# Nanobody substitutions against an NTF2 family protein

The target is a nuclear transport factor 2 (NTF2) family protein from Alphaproteobacteria, possibly a single domain of it.

Target sequence: MTATNPIDRMYDAFATGDVDTIRACFTPDARVWHSFDGDAQDVATAAQAWEALFAHSQERTVGDIRRQATADGFVQQHMFALRLPSGERKAWAVCIVVRIENGLIARLDEYIDRAGALPVGEGTLATPGF

Its site combines helix, strand and loop, with hydrophobic residues flanked by acidic and basic side chains. The binder is a nanobody, and both chains are numbered sequentially.

Starting binder: QVQLQESGGGLVQAGGSLRLSCAASGYTVSTPENGWYRQAPGKEREFVAAIFSSGRTNYADSVKGRFTISRDNAKNTVYLQMNSLKPEDTAVYYCAASLDGLGVANYWGQGTQVTVSS

Predicted starting complex, target first:
């Protein structure tokens, strides 16, 4: 039982690919938004993208977490990393703005630069993926 | 599993119109990104148009104002309406989808030939 922060429960479920547990971290009317799409989606729609991601990746992790409280939730910066079927690892720097209602996620805005993915362990200036 | 099947290609006179269809199975076309690309003989595949889950669209400069991408969620199909066709539009047209939004789960159709005669 990971009782306190629904984002932590959600990302733990990302590692195992457990979409039902992920969806249970959200309020019934929650909205998920990504910077690359520009539109808020219901959780059922967002889950289709998560299912596709899980089917095509392994070793999904969230690390280097920095979290700052807001009036109704928090802002979190982290690194998201995964392994492709080819064995290649990729990582993205991510910022989320989260609204919490009744211990669940009511709004998740994810800022991520899809073109900015960094190969894990490359470059002298690259932050290691956690 | 995930399949994309293009149709609607063919031979058309310059100035004419065609509508390409991309029937999707194994996923819904409300995914983060669906689009069209094309490859002319001896050239690299190039971006033509995209439609995002929000309904927002994007076009290559060479087709803007002449081509329109759309989708029909009930038919699980993405369309490319091509008007005012030019010989330079001659290519194999491919539909494509990004199911995850990060470029991890990408799928392509087999392509449909469009030939525009002068």
């Amino acid at each position: 039982m990971t009782a306190t922060n629904p984002i932590d429960r959600m990302y733990d479920a990302f590692a195992t690919g457990d979409v039902d547990t992920i969806r249970a971290c959200f309020t019934p009317d929650a909205r998920v938004w990504h910077s690359f799409d520009g539109d808020a989606q219901d959780v059922a729609t967002a889950a289709q993208a998560w299912e596709a991601l899980f089917a095509h990746s392994q070793e999904r992790t969230v690390g280097d977490i920095r979290r700052q409280a807001t009036a109704d939730g928090f802002v979190q910066q982290h690194m998201f990393a995964l392994r492709l079927p080819s064995g290649e690892r990729k990582a993205w720097a991510v910022c989320i703005v989260v609204r919490i209602e009744n211990g669940l996620i009511a709004r998740l805005d994810e800022y991520i630069d899809r073109a900015g993915a960094l190969p894990v362990g490359e470059g002298t200036l690259a932050t290691p993926g956690f | 599993q995930v399949q994309l099947q293009e149709s609607g290609g063919g031979l058309v006179q310059a100035g004419g119109s065609l509508r390409l269809s991309c029937a999707a199975s194994g996923y819904t076309v409300s995914t983060p990104e669906n689009g069209w690309y094309r490859q002319a003989p001896g050239k690299e595949r190039e971006f033509v148009a995209a439609i995002f889950s929000s309904g927002r669209t994007n076009y290559a400069d060479s087709v803007k104002g002449r081509f329109t991408i759309s989708r029909d969620n009930a038919k699980n199909t993405v369309y490319l309406q091509m008007n005012s066709l030019k010989p330079e539009d001659t290519a194999v047209y491919y539909c494509a989808a990004s199911l995850d939004g990060l470029g991890v789960a990408n799928y392509w159709g087999q392509g449909t030939q469009v030939t525009v005669s002068s």

Initially, the binder's CDR3 lies against target Phe36, Ala52, Leu53, His56, Leu84, Trp92, Ile112 and Arg114. CDR2 meets target Asp37, Asp39 and Gln41, while Glu33 in CDR1 forms a salt bridge with target Arg114.

All structures and effects on binding here are computed, not measured. Each variant is built on and compared with the incumbent, the best design so far.

## Val104Met/Ala105Leu

In CDR3, Val104 packs against target Leu53, His56, Leu84 and Trp92, and Ala105 against target Ala52 and His56. Given both substitutions, the binder will likely bind far worse. No reliable pose emerges. Both replacements are larger, so crowding against the target helix is plausible.

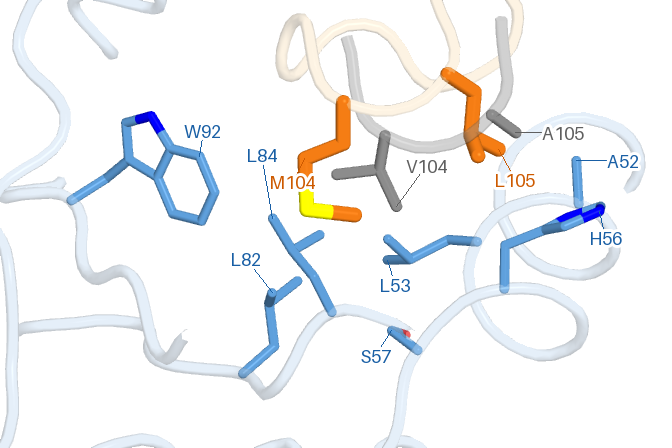
Val104Met/Ala105Leu near target Leu53, His56 and Trp92, with old side chains gray, new ones orange and target residues blue. Only one of the repeated predictions is pictured each time, with dashes for its possible hydrogen bonds; the text goes by what most predictions agree on, which may be fewer bonds.

## Ser54Asn/Val104Leu

Ser54 in CDR2 rests on target Asp39, and Val104 occupies the patch around target Leu53 and Trp92. The pair likely makes a poorer binder than the incumbent. Its placement is uncertain. Leucine preserves hydrophobicity but may fit less well than compact valine, though Asn54 could also be responsible.

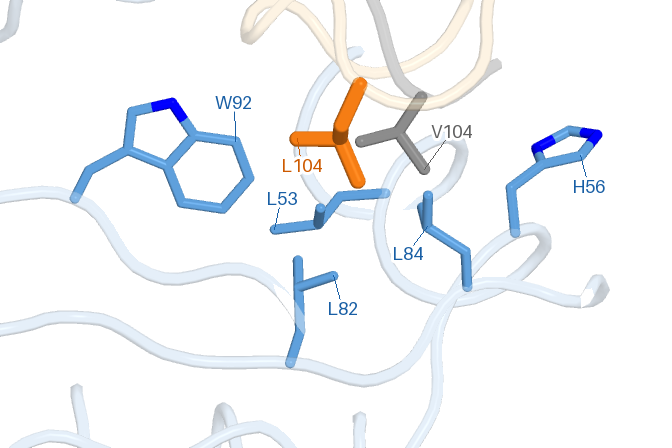
Val104Leu beside target Leu53, His56, Leu84 and Trp92.

## Gly101Arg/Gly103Arg

In CDR3, the Gly101 backbone hydrogen-bonds to target Arg114, while Gly103 has no consistent partner. The predicted verdict is a greatly improved binder, which becomes the incumbent.

Arg101 packs against target His34, Phe36 and Glu110 and forms a salt bridge with Glu110. Arg103 lies against target Arg114 despite their like charges. Binder Leu102 loses target Phe36 and Arg114, while binder Thr31 and Ser53 gain contacts with target Thr45 and Asp37, respectively. Arginine probably suits position 101 because its long chain passes aromatic rings and ends at an acid, but the two substitutions' contributions cannot be separated.

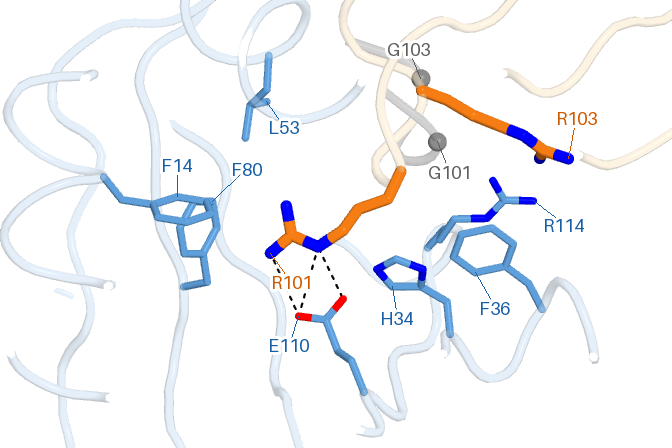
Gly101Arg/Gly103Arg with target His34, Phe36, Glu110 and Arg114.

## Glu33Gln/Arg56Asn

Glu33 pairs with target Arg114, and Arg56 in CDR2 hydrogen-bonds to the backbone of target Phe36. Introducing these substitutions sharply decreases predicted affinity. The complex has no dependable pose. Neutral glutamine cannot keep the salt bridge, a likely cost, although position 56 changes too.

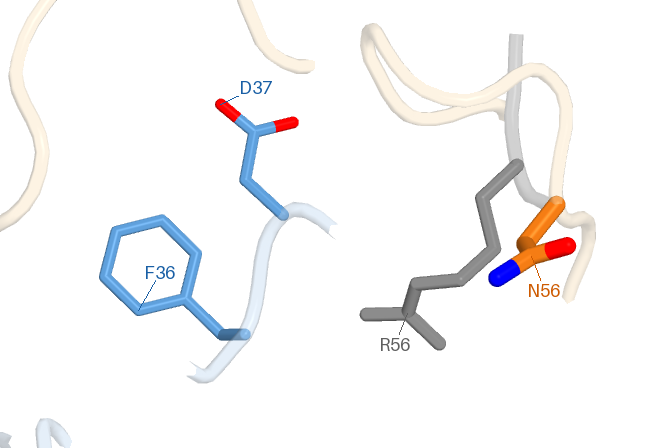
Arg56Asn beside target Phe36 and Asp37.

## Ser54Ile/Tyr107Asn

Ser54 now hydrogen-bonds to target Asp37 and packs against Asp37 and Asp39. Tyr107 in CDR3 packs on and hydrogen-bonds to target His56. The pair is likely very detrimental to binding, and no trustworthy pose results. Isoleucine has no hydroxyl to offer the acidic loop, and asparagine may be too short to reach the histidine.

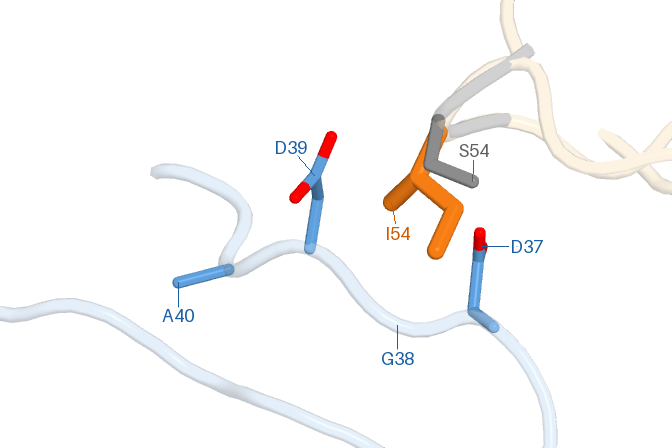
Ser54Ile overlaid on the incumbent's pose, by target Asp37, Gly38 and Asp39.

## Leu99Phe/Arg103Asp

Leu99 in CDR3 touches target Ala52, and Arg103 lies along target Arg114. Predicted affinity after these substitutions is greatly reduced. The binder cannot be placed with confidence. An acid beside target Arg114 looks attractive on charge alone, but aspartate may sacrifice packing, or phenylalanine may crowd the helix.

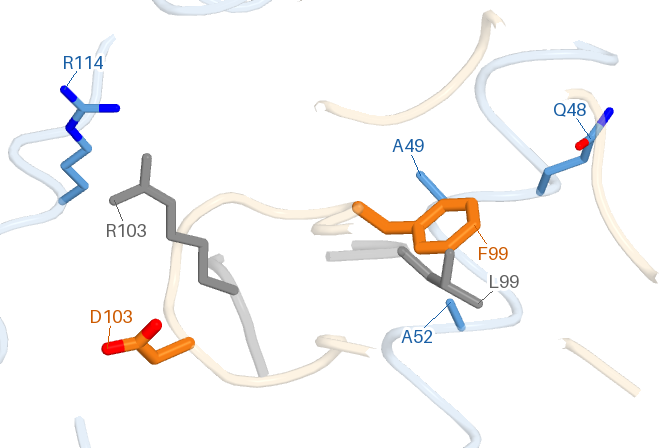
Leu99Phe/Arg103Asp near target Ala49, Ala52 and Arg114.

## Arg101Ile/Leu102Asn

Arg101 contacts target His34, Phe36 and Glu110, while Leu102 packs against target Phe80 and Trp92. With both replaced, the binder will likely bind much more weakly. Its pose is unresolved. Isoleucine cannot form the salt bridge, and polar asparagine is a poor match for aromatic surroundings, so either could contribute.

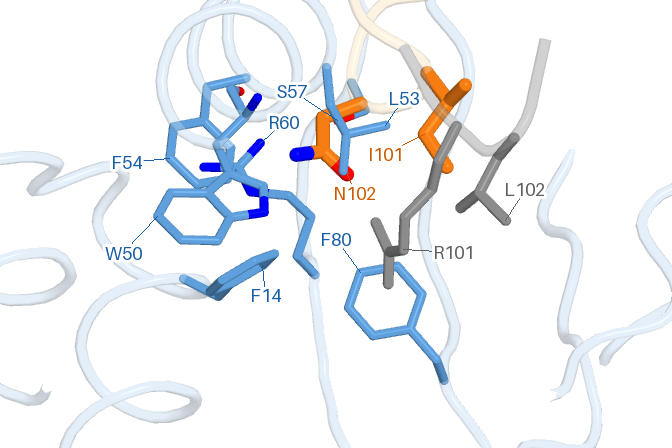
Arg101Ile/Leu102Asn overlaid on the incumbent's pose, near target Trp50, Leu53 and Phe80.

## Thr31Gln/Arg103Tyr

Thr31 in CDR1 packs on target Thr45 and Gln48 and hydrogen-bonds to the latter. Arg103 adjoins target Arg114. This variant is likely a far poorer binder than the incumbent.

Gln31 only grazes the target, while Tyr103 packs against target Arg114, Pro128 and Phe130. The pose shifts: binder Arg101 gains bonds to target Asp37 and Gln41, as binder Ser53 and Ser54 lose hydrogen bonds to that loop. The new contacts apparently fail to offset the disturbance to CDR1 and CDR2.

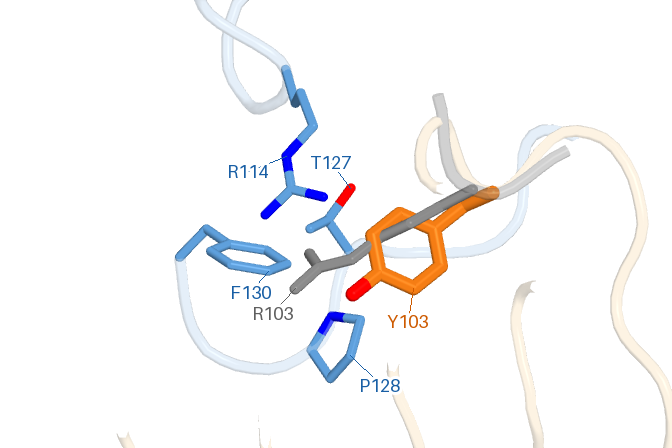
Arg103Tyr with target Arg114, Pro128 and Phe130.

## Ser53His/Asp100Phe

Ser53 in CDR2 hydrogen-bonds to target Gln41 and, through its backbone, to target Asp37. Asp100 in CDR3 rests on target Leu53. The predicted verdict is a severely impaired binder. No convincing pose is found, perhaps because one or both rings need more room than is available.

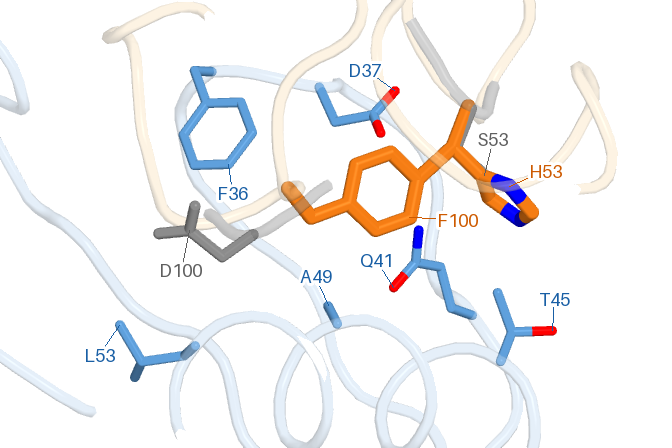
Ser53His/Asp100Phe overlaid on the incumbent's pose, near target Asp37, Gln41 and Leu53.

## Ser53Val/Arg56Ser

Ser53 bonds to target Asp37 and Gln41, and Arg56 to the backbone of target Phe36. Introducing this pair increases predicted affinity, and the variant becomes the incumbent.

Val53 gives up target Gln41 but retains the backbone bond to Asp37. Ser56 hydrogen-bonds to target Asp37 and the Gly38 backbone. Binder Val29 and Ser30 now engage target Gln48, while binder Thr31 loses target Thr45, Leu99 loses target Ala52, and Ser54 loses its bond to the target Asp37 backbone. Small side chains may let CDR2 settle against the acidic loop, though neither substitution is tested alone.

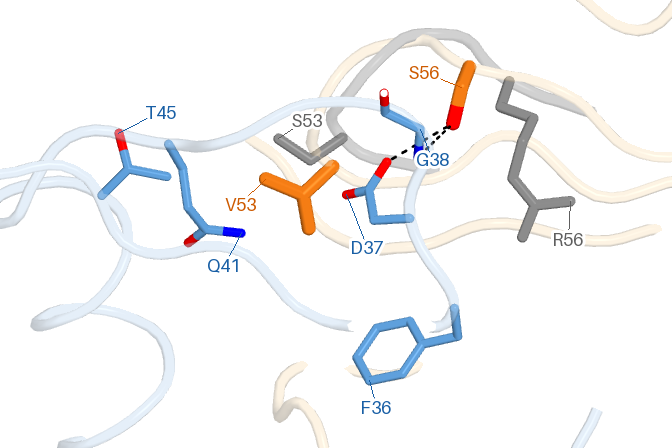
Ser53Val/Arg56Ser beside target Asp37, Gly38 and Gln41.

## Ser54Asn/Arg101Tyr

Ser54 hydrogen-bonds to target Asp37 and the Asp39 backbone. Arg101 packs on target His34 and Phe36 and pairs with Glu110. These substitutions are likely highly detrimental relative to the incumbent.

Asn54 still bonds to the acidic loop. Tyr101 packs against target His34, Phe36, Trp50 and Leu53, but the salt bridge is gone. Binder Val29 and Ser30 lose contacts with target Gln48, and Ser56 loses its bond to target Asp37. Aromatic packing seems not to replace the charge pair, although Asn54 may share the cost.

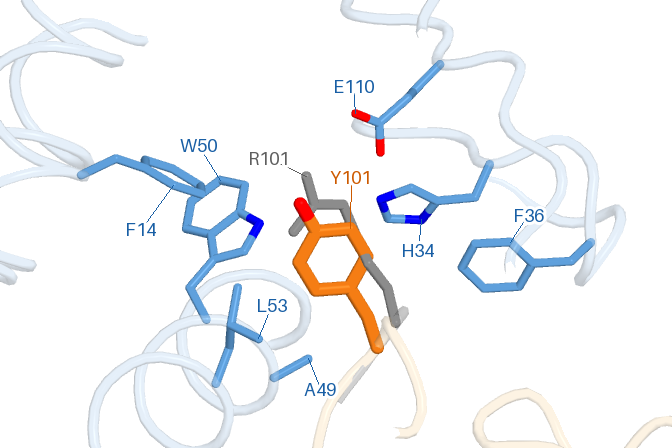
Arg101Tyr among target His34, Phe36, Trp50 and Glu110.

## Ser30Asp/Ser54Phe

Ser30 in CDR1 hydrogen-bonds to target Gln48, and Ser54 to target Asp37 and Asp39. Predicted affinity falls steeply, and no reliable pose remains. Phenylalanine probably fits the polar loop badly, while aspartate adds negative charge facing an already acidic region.

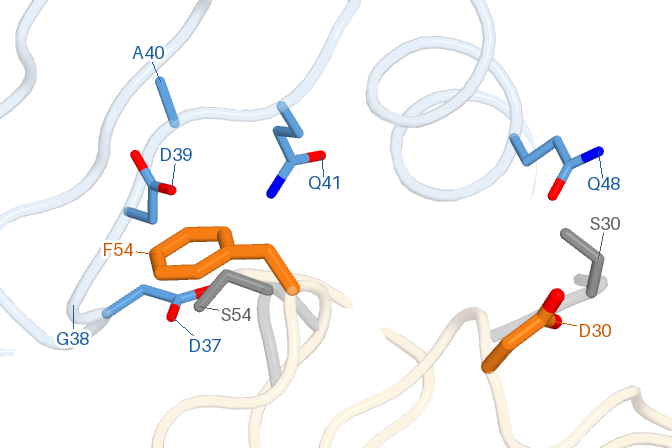
Ser30Asp/Ser54Phe overlaid on the incumbent's pose, near target Asp37, Asp39 and Gln48.

## Ser54Gly/Tyr107Gln

Ser54 engages target Asp37 and Asp39, and Tyr107 hydrogen-bonds to target His56. Given these substitutions, the binder will likely bind far worse. Its position on the target is uncertain. Glycine adds no bulk, so the missing hydroxyl, a looser CDR2 or the loss of tyrosine are likelier causes than crowding at position 54.

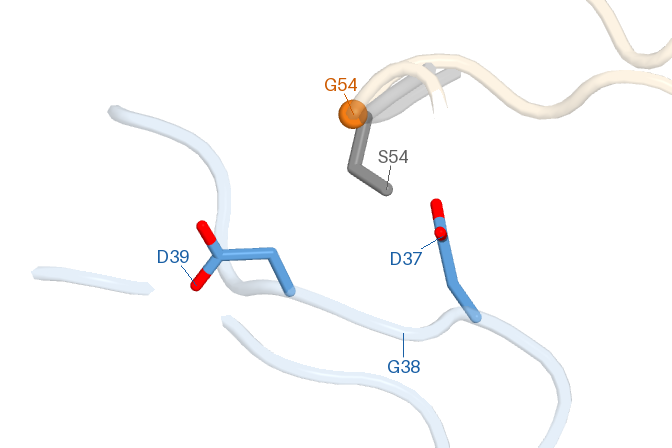
Ser54Gly overlaid on the incumbent's pose, by target Asp37, Gly38 and Asp39.

## Ser30Arg/Arg103His

Ser30 bonds to target Gln48 through both backbone and side chain. Arg103 packs on target Arg114, Gly129 and Phe130 and bonds to the Phe130 backbone. This variant is likely on par with the incumbent, which stays in place.

Arg30 keeps the backbone bond. His103 preserves the packing and hydrogen-bonds to target Arg114 instead of Phe130. Both positions appear to tolerate these changes, unless opposing effects cancel.

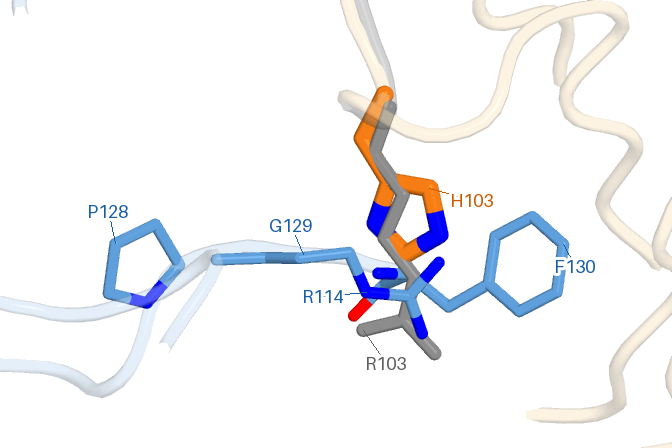
Arg103His with target Arg114, Gly129 and Phe130.

## Ser54Tyr/Ala105Tyr

Ser54 sits against target Asp37 and Asp39, and Ala105 against target His56. The predicted verdict is a greatly impaired binder, with no dependable pose. Tyrosine retains a hydroxyl but carries it much farther out than serine, and a ring may overfill either position.

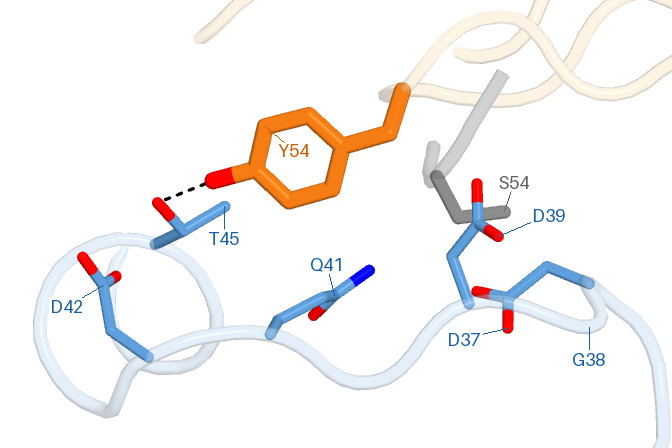
Ser54Tyr near target Asp37, Asp39 and Gln41.

## Phe52Trp/Ser56Met

Phe52 in CDR2 packs on target Asp37, while Ser56 hydrogen-bonds to target Asp37 and Gly38. Introducing this pair markedly decreases predicted affinity.

Trp52 still packs on target Asp37, but Met56 merely brushes Phe36 and Asp37. Binder Val29 and Ser30 also lose contacts with target Gln48. The missing serine hydrogen bonds offer one explanation, and the added bulk another.

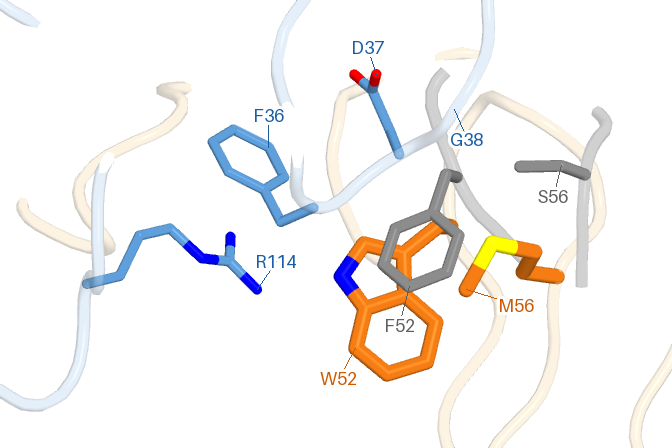
Phe52Trp/Ser56Met beside target Phe36, Asp37 and Gly38.

## Final design

The best design carries Ser53Val/Arg56Ser/Gly101Arg/Gly103Arg. It is predicted to bind far better than the start, with a confidently modelled interface.

Final binder: QVQLQESGGGLVQAGGSLRLSCAASGYTVSTPENGWYRQAPGKEREFVAAIFVSGSTNYADSVKGRFTISRDNAKNTVYLQMNSLKPEDTAVYYCAASLDRLRVANYWGQGTQVTVSS

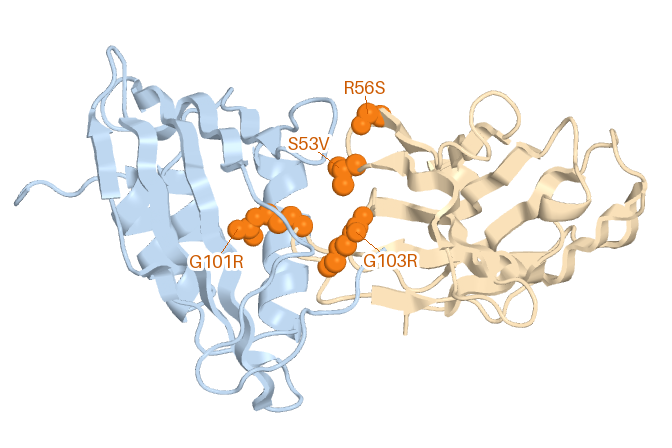
The final complex, with the target pale blue, the binder pale orange and side chains that differ from the start as orange spheres.

## What the target wants

Because substitutions come in pairs, preferences at single positions are inferences. In CDR3, the predictions favor arginine at binder position 101, reaching past target His34 and Phe36 to Glu110. They favor hydrophobic Leu102 against target Leu53, Phe80 and Trp92, compact Val104 against target Leu84, and Ala105 and Tyr107 at target His56. Position 103 accepts arginine or histidine beside target Arg114 and Phe130, while binder Tyr37, Ala96 and Ser98 also pack on that phenylalanine.

In CDR2, the predictions favor a small residue such as valine at 53 and serines at 54 and 56, whose hydroxyls suit the target's Asp37 to Asp39 loop. In CDR1, they favor keeping acidic Glu33 for target Arg114 and the backbone bond from position 30 to target Gln48.

The predictions argue against removing either salt bridge, enlarging the residues at 104 and 105, or adding bulk to CDR2. Replacing Ser54 looks especially risky, since every variant that does so is predicted to bind worse.